User: What is the target, and where on it does the binder sit? I have these two sequences.
Target: MAEPRIPARRTPARAWLLASLLALVWTLLPRSALAHDDGHATATTHVVTLEGMQFVPATLEAKPGERIEWVNKDLVPHTVTSTFGAFDSHSIAPGASWTYTADKPGSYPYTCQFHPGMLGTVVVR
Starting binder: MLNIKILKIQRINGYEEGDYKLVYFVQLEVDDEIYYLEVYKDINGNSIEYGELWNIDDDDDDEKLKRIVKKALKKVKKIILQ

Backbone model:
Amino acid sequence: MAEPRIPARRTPARAWLLASLLALVWTLLPRSALAHDDGHATATTHVVTLEGMQFVPATLEAKPGERIEWVNKDLVPHTVTSTFGAFDSHSIAPGASWTYTADKPGSYPYTCQFHPGMLGTVVVR
Amino acid sequence: MLNIKILKIQRINGYEEGDYKLVYFVQLEVDDEIYYLEVYKDINGNSIEYGELWNIDDDDDDEKLKRIVKKALKKVKKIILQ
């Protein structure tokens, strides 16, 4: 008999805000020269997919300050949980994603808490 | 009476756990609620053996959950035999 695993509980989906991207419109905001400084984004966003019970890629290298987005393409929830406590996404529902900023250099093995054989590593250097 | 619909099936390869291997993820609708099912086969047999249900409410009754799994597995078996 397989050992029971802890299933993910539903989060009460009360009022959560989809980005109110309700565009507004076009009208009044002429693009003033506030195009925002580009203090911007030297920060790259890497993508790791959760698909077929795997993190793809399984090992990701990022530089300090870069972001990593995990996108769950499986039909069950997964987590992205570092083995030593550096990060924990909690449940990522099917079709959802979770983003982390990799600030501190190091090697961070992680797993899905619901599926311990699902392994990955983030290397920040 | 539980009204169960199979919305999506995803085949999984290469994940084994003990005497079982994971073969499908299944998205279910049960009475307008969404659940997710992991479907396993016995590693030594060729038949689907059990399922593990996800997205459970704290108030879900164990007997209801067992019935959901039992009915969902029957429906999945019919679909994959085609």
């Amino acid at each position: 008999m397989a050992e029971p695993r802890i299933p993910a509980r539903r989060t009460p989906a009360r009022a959560w805000l989809l980005a109110s991207l309700l565009a507004l419109v076009w009208t009044l905001l002429p693009r003033s020269a506030l195009a925002h400084d580009d203090g911007h984004a030297t920060a790259t966003t890497h993508v790791v997919t959760l698909e077929g019970m795997q993190f793809v890629p399984a090992t990701l290298e990022a530089k300090p300050g870069e972001r990593i987005e995990w996108v769950n393409k499986d039909l069950v929830p997964h987590t992205v949980t570092s083995t030593f406590g550096a990060f924990d996404s909690h449940s990522i529902a099917p079709g959802a994603s979770w983003t982390y900023t990799a600030d501190k250099p190091g090697s961070y093995p992680y797993t899905c808490q619901f599926h311990p054989g699902m392994l990955g590593t983030v290397v920040v250097r | 009476m539980l009204n169960i619909k199979i919305l999506k099936i995803q085949r999984i390869n290469g994940y084994e756990e003990g005497d079982y291997k994971l073969v499908y993820f299944v998205q279910l609708e049960v009475d307008d609620e969404i659940y997710y099912l992991e479907v396993y086969k016995d590693i030594n047999g060729n038949s689907i053996e059990y399922g593990e249900l996800w997205n459970i409410d704290d108030d879900d009754d164990d007997e209801k959950l067992k019935r959901i799994v039992k009915k969902a597995l029957k429906k999945v078996k019919k679909i994959i035999l085609q």

Expert: The target is an EfeO-type cupredoxin-like domain-containing protein from Betaproteobacteria; the sequence may be one domain of it. The binder is an 82-residue minibinder. Its site on the target is mostly loops: G52 and M53, then K73 to P77, P94, and F114 to M118, with E51 at a strand's end. It mixes greasy patches (M53, L75, V76, F114) with the acids E51 and D74 and the polar H115. Nothing here is measured: structures and outcomes alike are computed, each change being judged by how a structure prediction model rates the interface.

User: What does the starting binder place there?

Expert: In the model, binder strands carry most of the contact. K8, Q10, F25 and Y36 gather around target L75, Q10 also hydrogen-bonds to D74, and E38 hydrogen-bonds to H115. Y15 and L22 meet M53, and W54 covers P77 and F114. This is the first working design, meaning the best so far.

User: The first candidate makes two changes, E16G in a loop and W54M on a strand. Would the pair be a gain or a loss for binding?

Expert: E16 has no steady target contact, while W54 rests against target P77 and F114. The prediction is a gain, so both changes carry forward. M54 keeps P77 and F114 and adds V76 and H115. A slim, flexible side chain may suit this greasy patch better than a bulky ring, but the pose shifts and the two changes aren't separated.

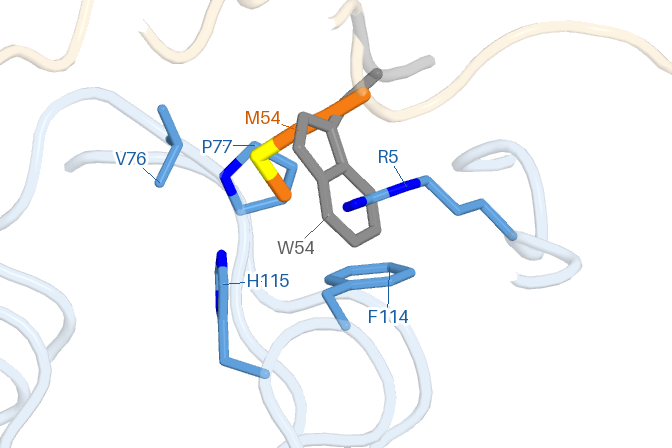
W54M in close-up, with the old side chain gray, the new one orange and target residues R5, V76, P77, F114 and H115 blue. Each close-up shows one of several predicted models, with close polar atoms joined by dashes; some don't hold up in repeat predictions, and the text doesn't count them.

User: Next, E52Q and L53I, neighbours on the same strand as M54. Compare this candidate with the working design: which is predicted to bind more tightly?

Expert: Neither binder residue has a steady target contact beforehand. Neither design comes out ahead; they look equivalent, and the working design stays. Q52 does gain a hydrogen bond to the backbone of target F114, but M54 loses its contact with H115. Those may offset each other.

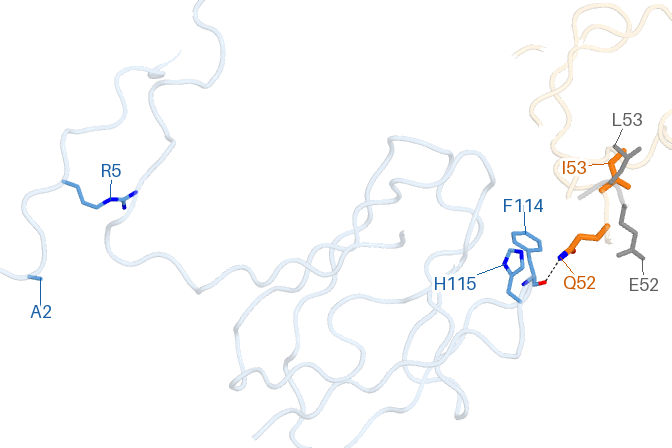
E52Q and L53I in close-up, with target residues A2, R5, F114 and H115.

User: F25R, on the second strand. Keep or toss, binding-wise?

Expert: F25 lies against target M53, D74 and V76. Toss: predicted binding is far worse. The model finds no reliable placement for R25, so there are no new contacts to read. D74 could welcome a positive charge, so charge alone doesn't explain the loss; perhaps a long, charged chain sits poorly beside M53 and V76.

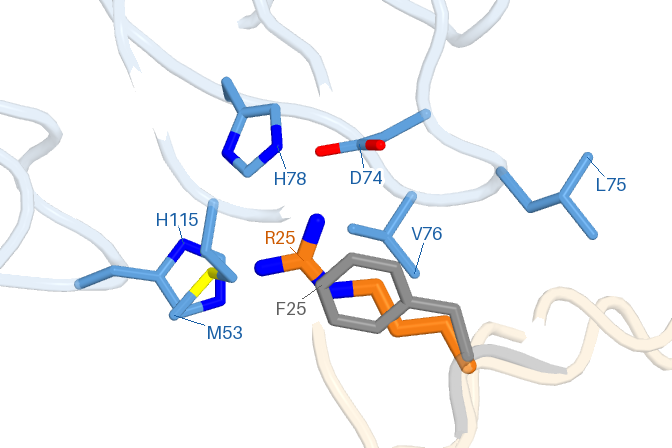
F25R laid onto the earlier design's pose, with target residues M53, D74, L75, V76, H78 and H115.

User: I9R on the first strand, together with L22H on the second. Does the pair favour binding or disfavour it?

Expert: I9 only grazes target L75, while L22 sits against M53. The pair is predicted to disfavour binding strongly, so neither change is kept. No trustworthy pose emerges for R9 or H22. Both swaps trade a greasy side chain for a more polar one near greasy target residues, a plausible cause, though the pair can't be split.

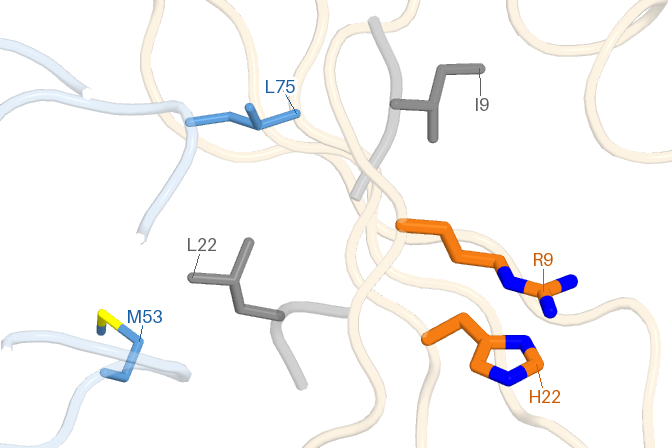
I9R and L22H laid onto the earlier design's pose, with target residues M53 and L75.

User: Q10R, also on the first strand. What does it do to affinity for the target?

Expert: Q10 hydrogen-bonds to target D74 and to the backbone of L75, and lies against both residues. The change lowers predicted affinity by a large margin and is dropped. R10 has no dependable position in the model. Opposite charges should attract at D74, so charge isn't the obvious culprit; arginine's greater size may be, but the contacts can't settle it.

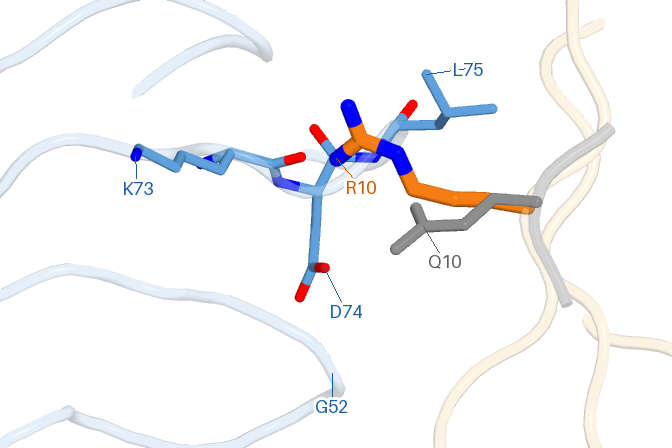
Q10R laid onto the earlier design's pose, with target residues G52, K73, D74 and L75.

User: Now Q10R again, this time with E52K. A gain or a loss?

Expert: Q10 has the contacts just described, and E52 has none that hold steady. A loss, again a large one by prediction, and the working design stands. Neither new side chain is placed with confidence. Q10R alone is already predicted to be this harmful, so E52K evidently doesn't rescue it, and its own effect stays hidden.

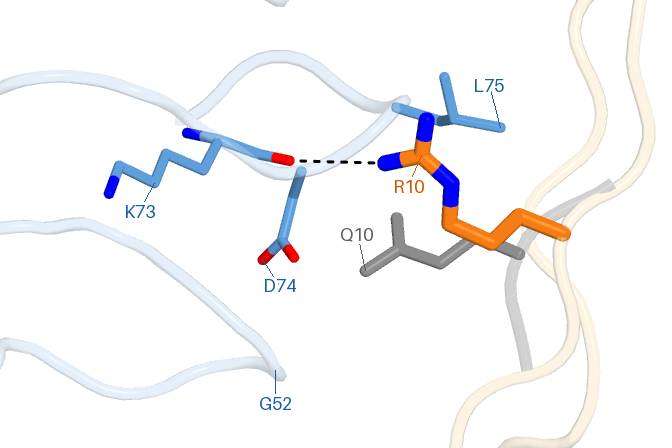
Q10R, from the candidate that also carries E52K, with target residues G52, K73, D74 and L75.

User: Back to position 25, with F25Q. Which is predicted to bind more tightly, this candidate or the working design?

Expert: F25 still touches target M53, D74 and V76. The F25Q candidate does, and it becomes the working design. Q25 hydrogen-bonds to D74 and to the backbone of L75 while still lying against D74 and V76. Glutamine is polar yet uncharged, which may suit a spot with both an acid and a greasy neighbour. There is a trade: Q10 loses its hydrogen bond to the backbone of L75, while Y15 gains contact with H115.

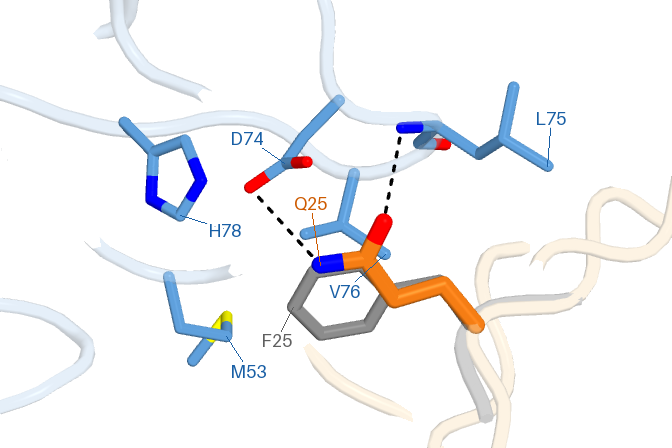
F25Q with the old binder laid onto the new pose, and target residues M53, D74, L75, V76 and H78.

User: I12V and D57K, both in loops. Keep or toss?

Expert: I12 sits against target G52 and M53; D57 barely reaches A13 and R14. Either: predicted binding is unaffected, so the working design stays as it is. V12 keeps both of I12's contacts, and K57 has no steady one. Valine is only slightly smaller than isoleucine and just as greasy, which fits the flat result.

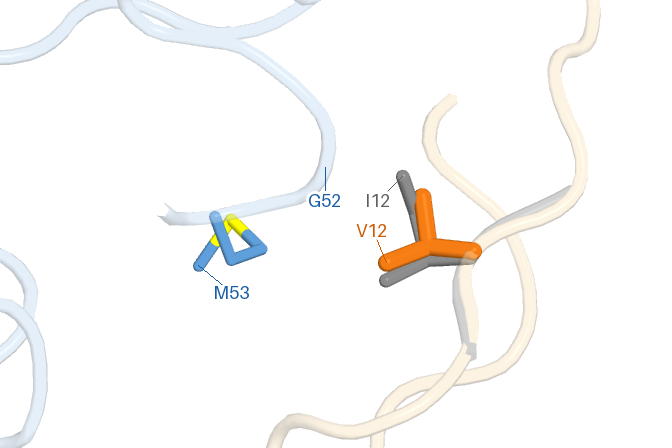
I12V with the old binder laid onto the new pose, and target residues G52 and M53.

User: I56A, in the loop after the fourth strand. Does it favour binding or disfavour it?

Expert: I56 makes only slight contact, with target T11. The change is predicted to disfavour binding strongly, and it's rejected. A56 merely grazes R9 and R10. The bigger difference is elsewhere: the pose shifts and Y15 loses its contacts with H115 and G117. I56 may matter more for holding the binder's shape than for touching the target.

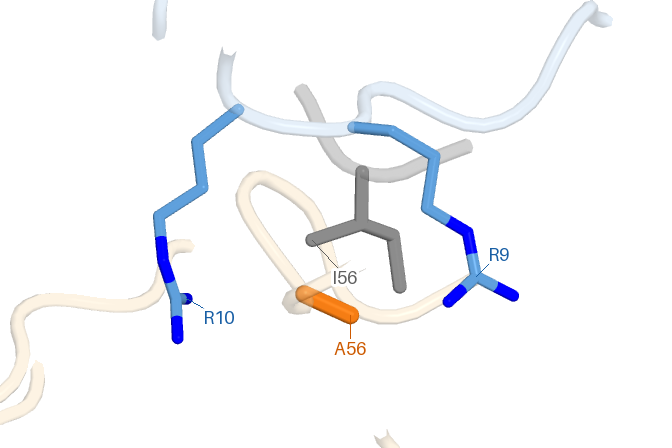
I56A with the old binder laid onto the new pose, and target residues R9 and R10.

User: Y20F with L53V, on two different strands. What do they do to affinity?

Expert: Y20 barely meets target R5, and L53 has no steady contact. Together they lower predicted affinity greatly, so both are discarded. Neither new residue touches the target steadily. Again the pose moves and Y15 lets go of H115 and G117, even as Y36 picks up L75. The contacts don't show which change is responsible.

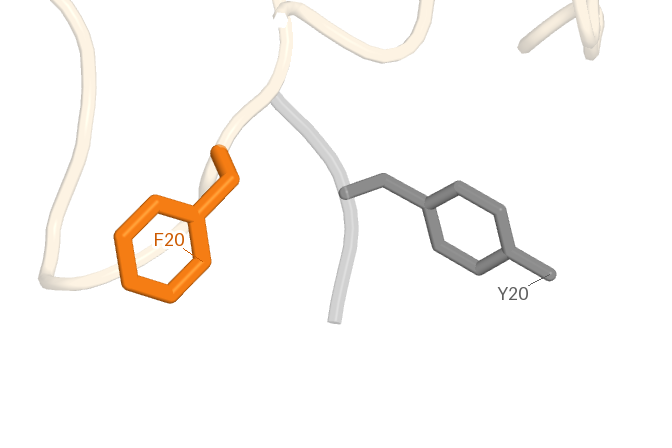
Y20F with the old binder laid onto the new pose; no target residue is close enough to be drawn.

User: E38V, on the third strand. A gain or a loss?

Expert: E38 hydrogen-bonds to target H115 and lies against it. A loss, and a large one in the prediction; E38 stays. V38 turns to M53 and V76 instead. Valine can't replace the hydrogen bond to H115, so added greasy contact probably doesn't repay the lost polar one.

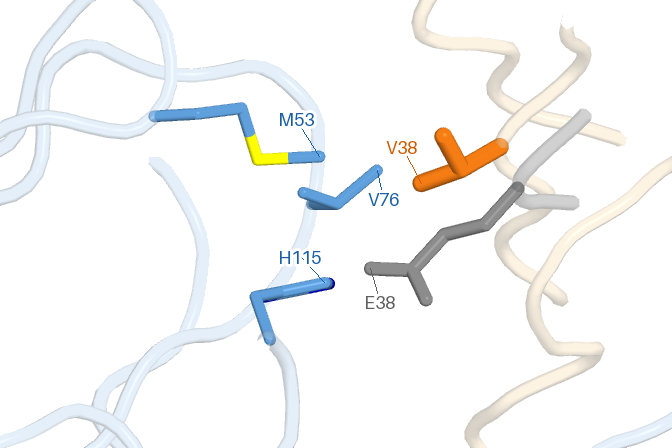
E38V in close-up, with target residues M53, V76 and H115.

User: L53H and K70E, the latter on the helix. How does this candidate compare with the working design?

Expert: Neither original residue has a steady target contact. The working design is predicted to bind far more tightly, so it remains. H53 and E70 don't touch the target steadily either, but the pose shifts, and Y15 loses G117 while L22 loses M53. The harm seems indirect, and the pair leaves its source open.

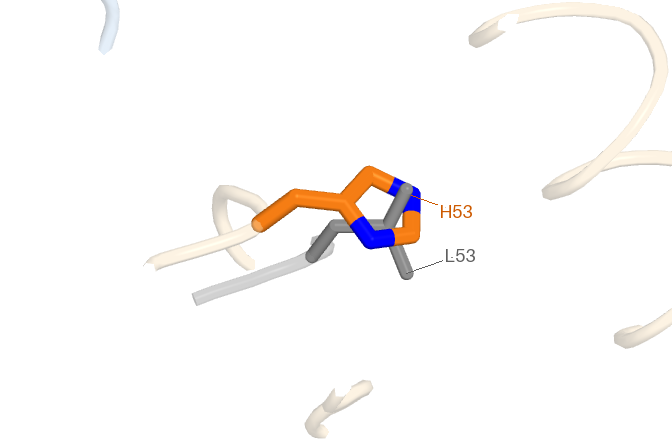
L53H with the old binder laid onto the new pose; no target residue is close enough to be drawn.

User: S47E, in a loop. Keep or toss?

Expert: S47 has no steady contact with the target. Either, since predicted binding is unchanged; the working design keeps S47. E47 makes no steady contact either. Y15 gains a hydrogen bond to the backbone of target H115, without a visible benefit. A position this detached probably has little influence.

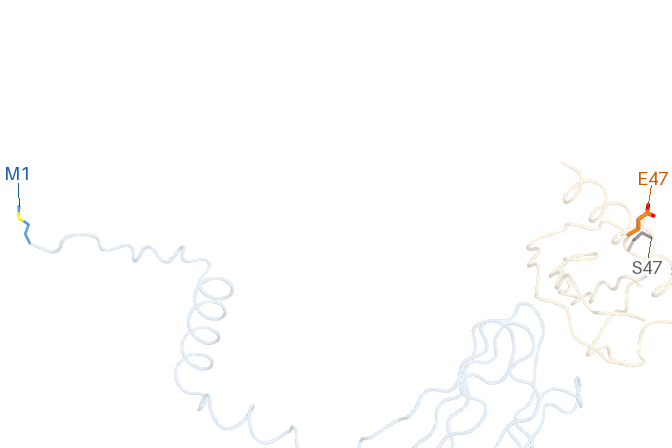
S47E in close-up, with target residue M1.

User: I12D with M54W, which puts tryptophan back at position 54. Favourable or unfavourable?

Expert: I12 covers target G52 and M53, and M54 touches V76, P77, F114 and H115. Unfavourable, by a plain margin in the prediction, so both are refused. D12 only skims G52 and M53, and W54 reaches R9, P77 and F114 but gives up V76 and H115. A charged aspartate is a poor match for greasy M53, though the two effects can't be separated.

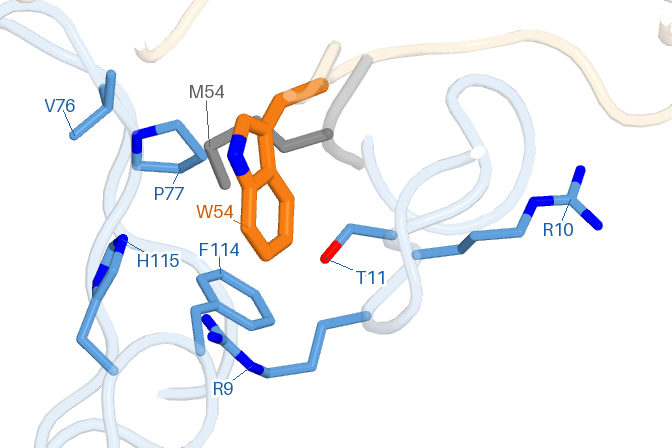
M54W in close-up, with target residues R9, R10, T11, V76, P77, F114 and H115.

User: Q10K with D57K. What happens to affinity?

Expert: Q10 hydrogen-bonds to target D74 and lies against L75; D57 hardly touches A13 and R14. The pair raises predicted affinity, and both changes join the working design. K10 forms salt bridges with E51 and D74, hydrogen-bonds to the backbone of K73 and keeps L75. Its positive charge suits the two acids. K57 touches nothing steadily, so K10 is the likelier source, though that isn't isolated.

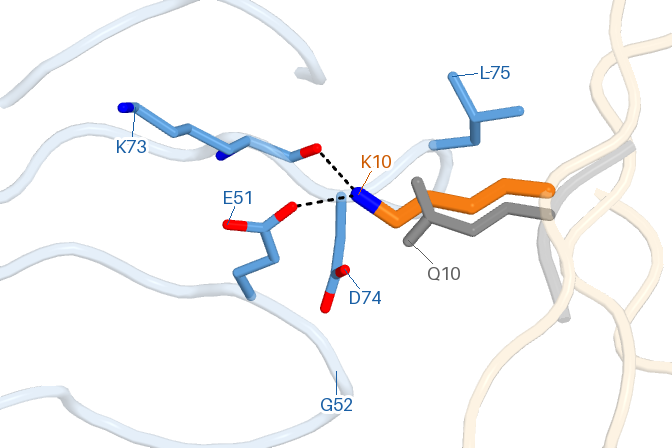
Q10K in close-up, with target residues E51, G52, K73, D74 and L75.

User: G45S with I56A, both in loops. A gain or a loss?

Expert: Neither G45 nor I56 has a steady target contact in this pose. A loss, a plain one by prediction, and neither change is adopted. S45 and A56 make no steady contact, yet K10 loses its salt bridge with D74 and Y15 loses its hydrogen bonds to the backbones of H115 and G117. Trimming I56 may loosen the binder's own packing, as it seemed to before.

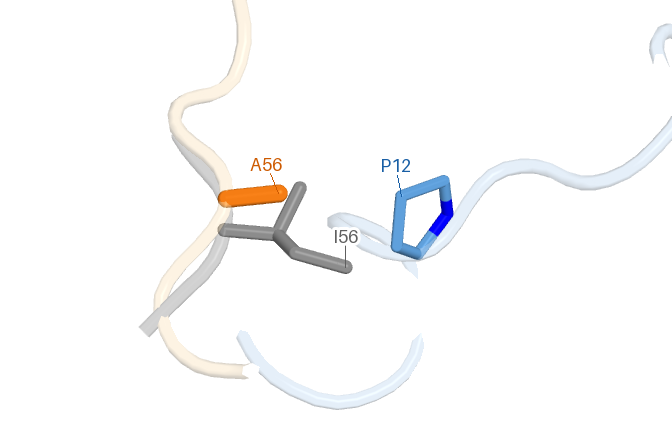
I56A, from the candidate that also carries G45S, with the old binder laid onto the new pose and target residue P12.

User: Which design stands best overall?

Expert: The one carrying Q10K, E16G, F25Q, W54M and D57K. It is predicted to bind far better than the start, with a confidently modelled interface, though whether it really binds is unknown.
Final binder: MLNIKILKIKRINGYGEGDYKLVYQVQLEVDDEIYYLEVYKDINGNSIEYGELMNIKDDDDDEKLKRIVKKALKKVKKIILQ

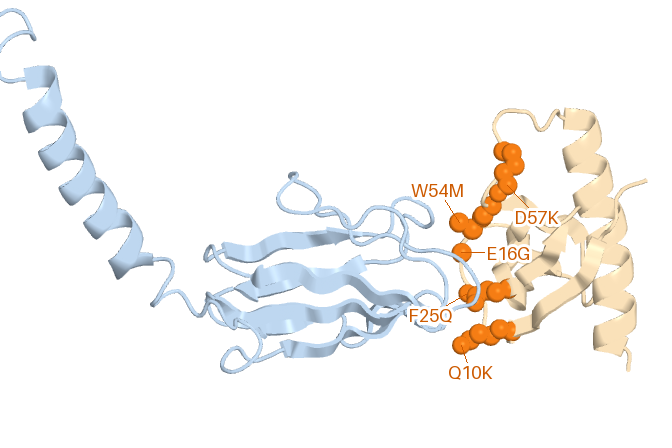
The whole final complex, target pale blue and binder pale orange, with side chains that differ from the start as orange spheres.

User: So what does this target want from a binder?

Expert: The predictions favor matching each patch in kind. Facing E51 and D74, position 10 does best with lysine, though it was tried only alongside D57K; arginine fails there despite the same charge. Position 25 favors an uncharged polar glutamine over phenylalanine, and far over arginine. Position 38 needs a hydrogen-bonding partner for H115, which glutamate provides and valine doesn't.

Greasy spots want greasy side chains. Position 12 tolerates isoleucine or valine against M53, while aspartate appeared only in a losing pair. At position 54, methionine looks better than tryptophan against V76, P77 and F114, but both comparisons included another change. K8, Y15 and Y36 also line the final interface, though no candidate alters them.

Finally, avoid disturbing residues that seem to support the binder from within. I56A is harmful alone and in a pair, despite little direct contact. L53 accepts isoleucine, but valine and histidine there came only in losing pairs. Quiet loop positions such as 47 offer little to gain.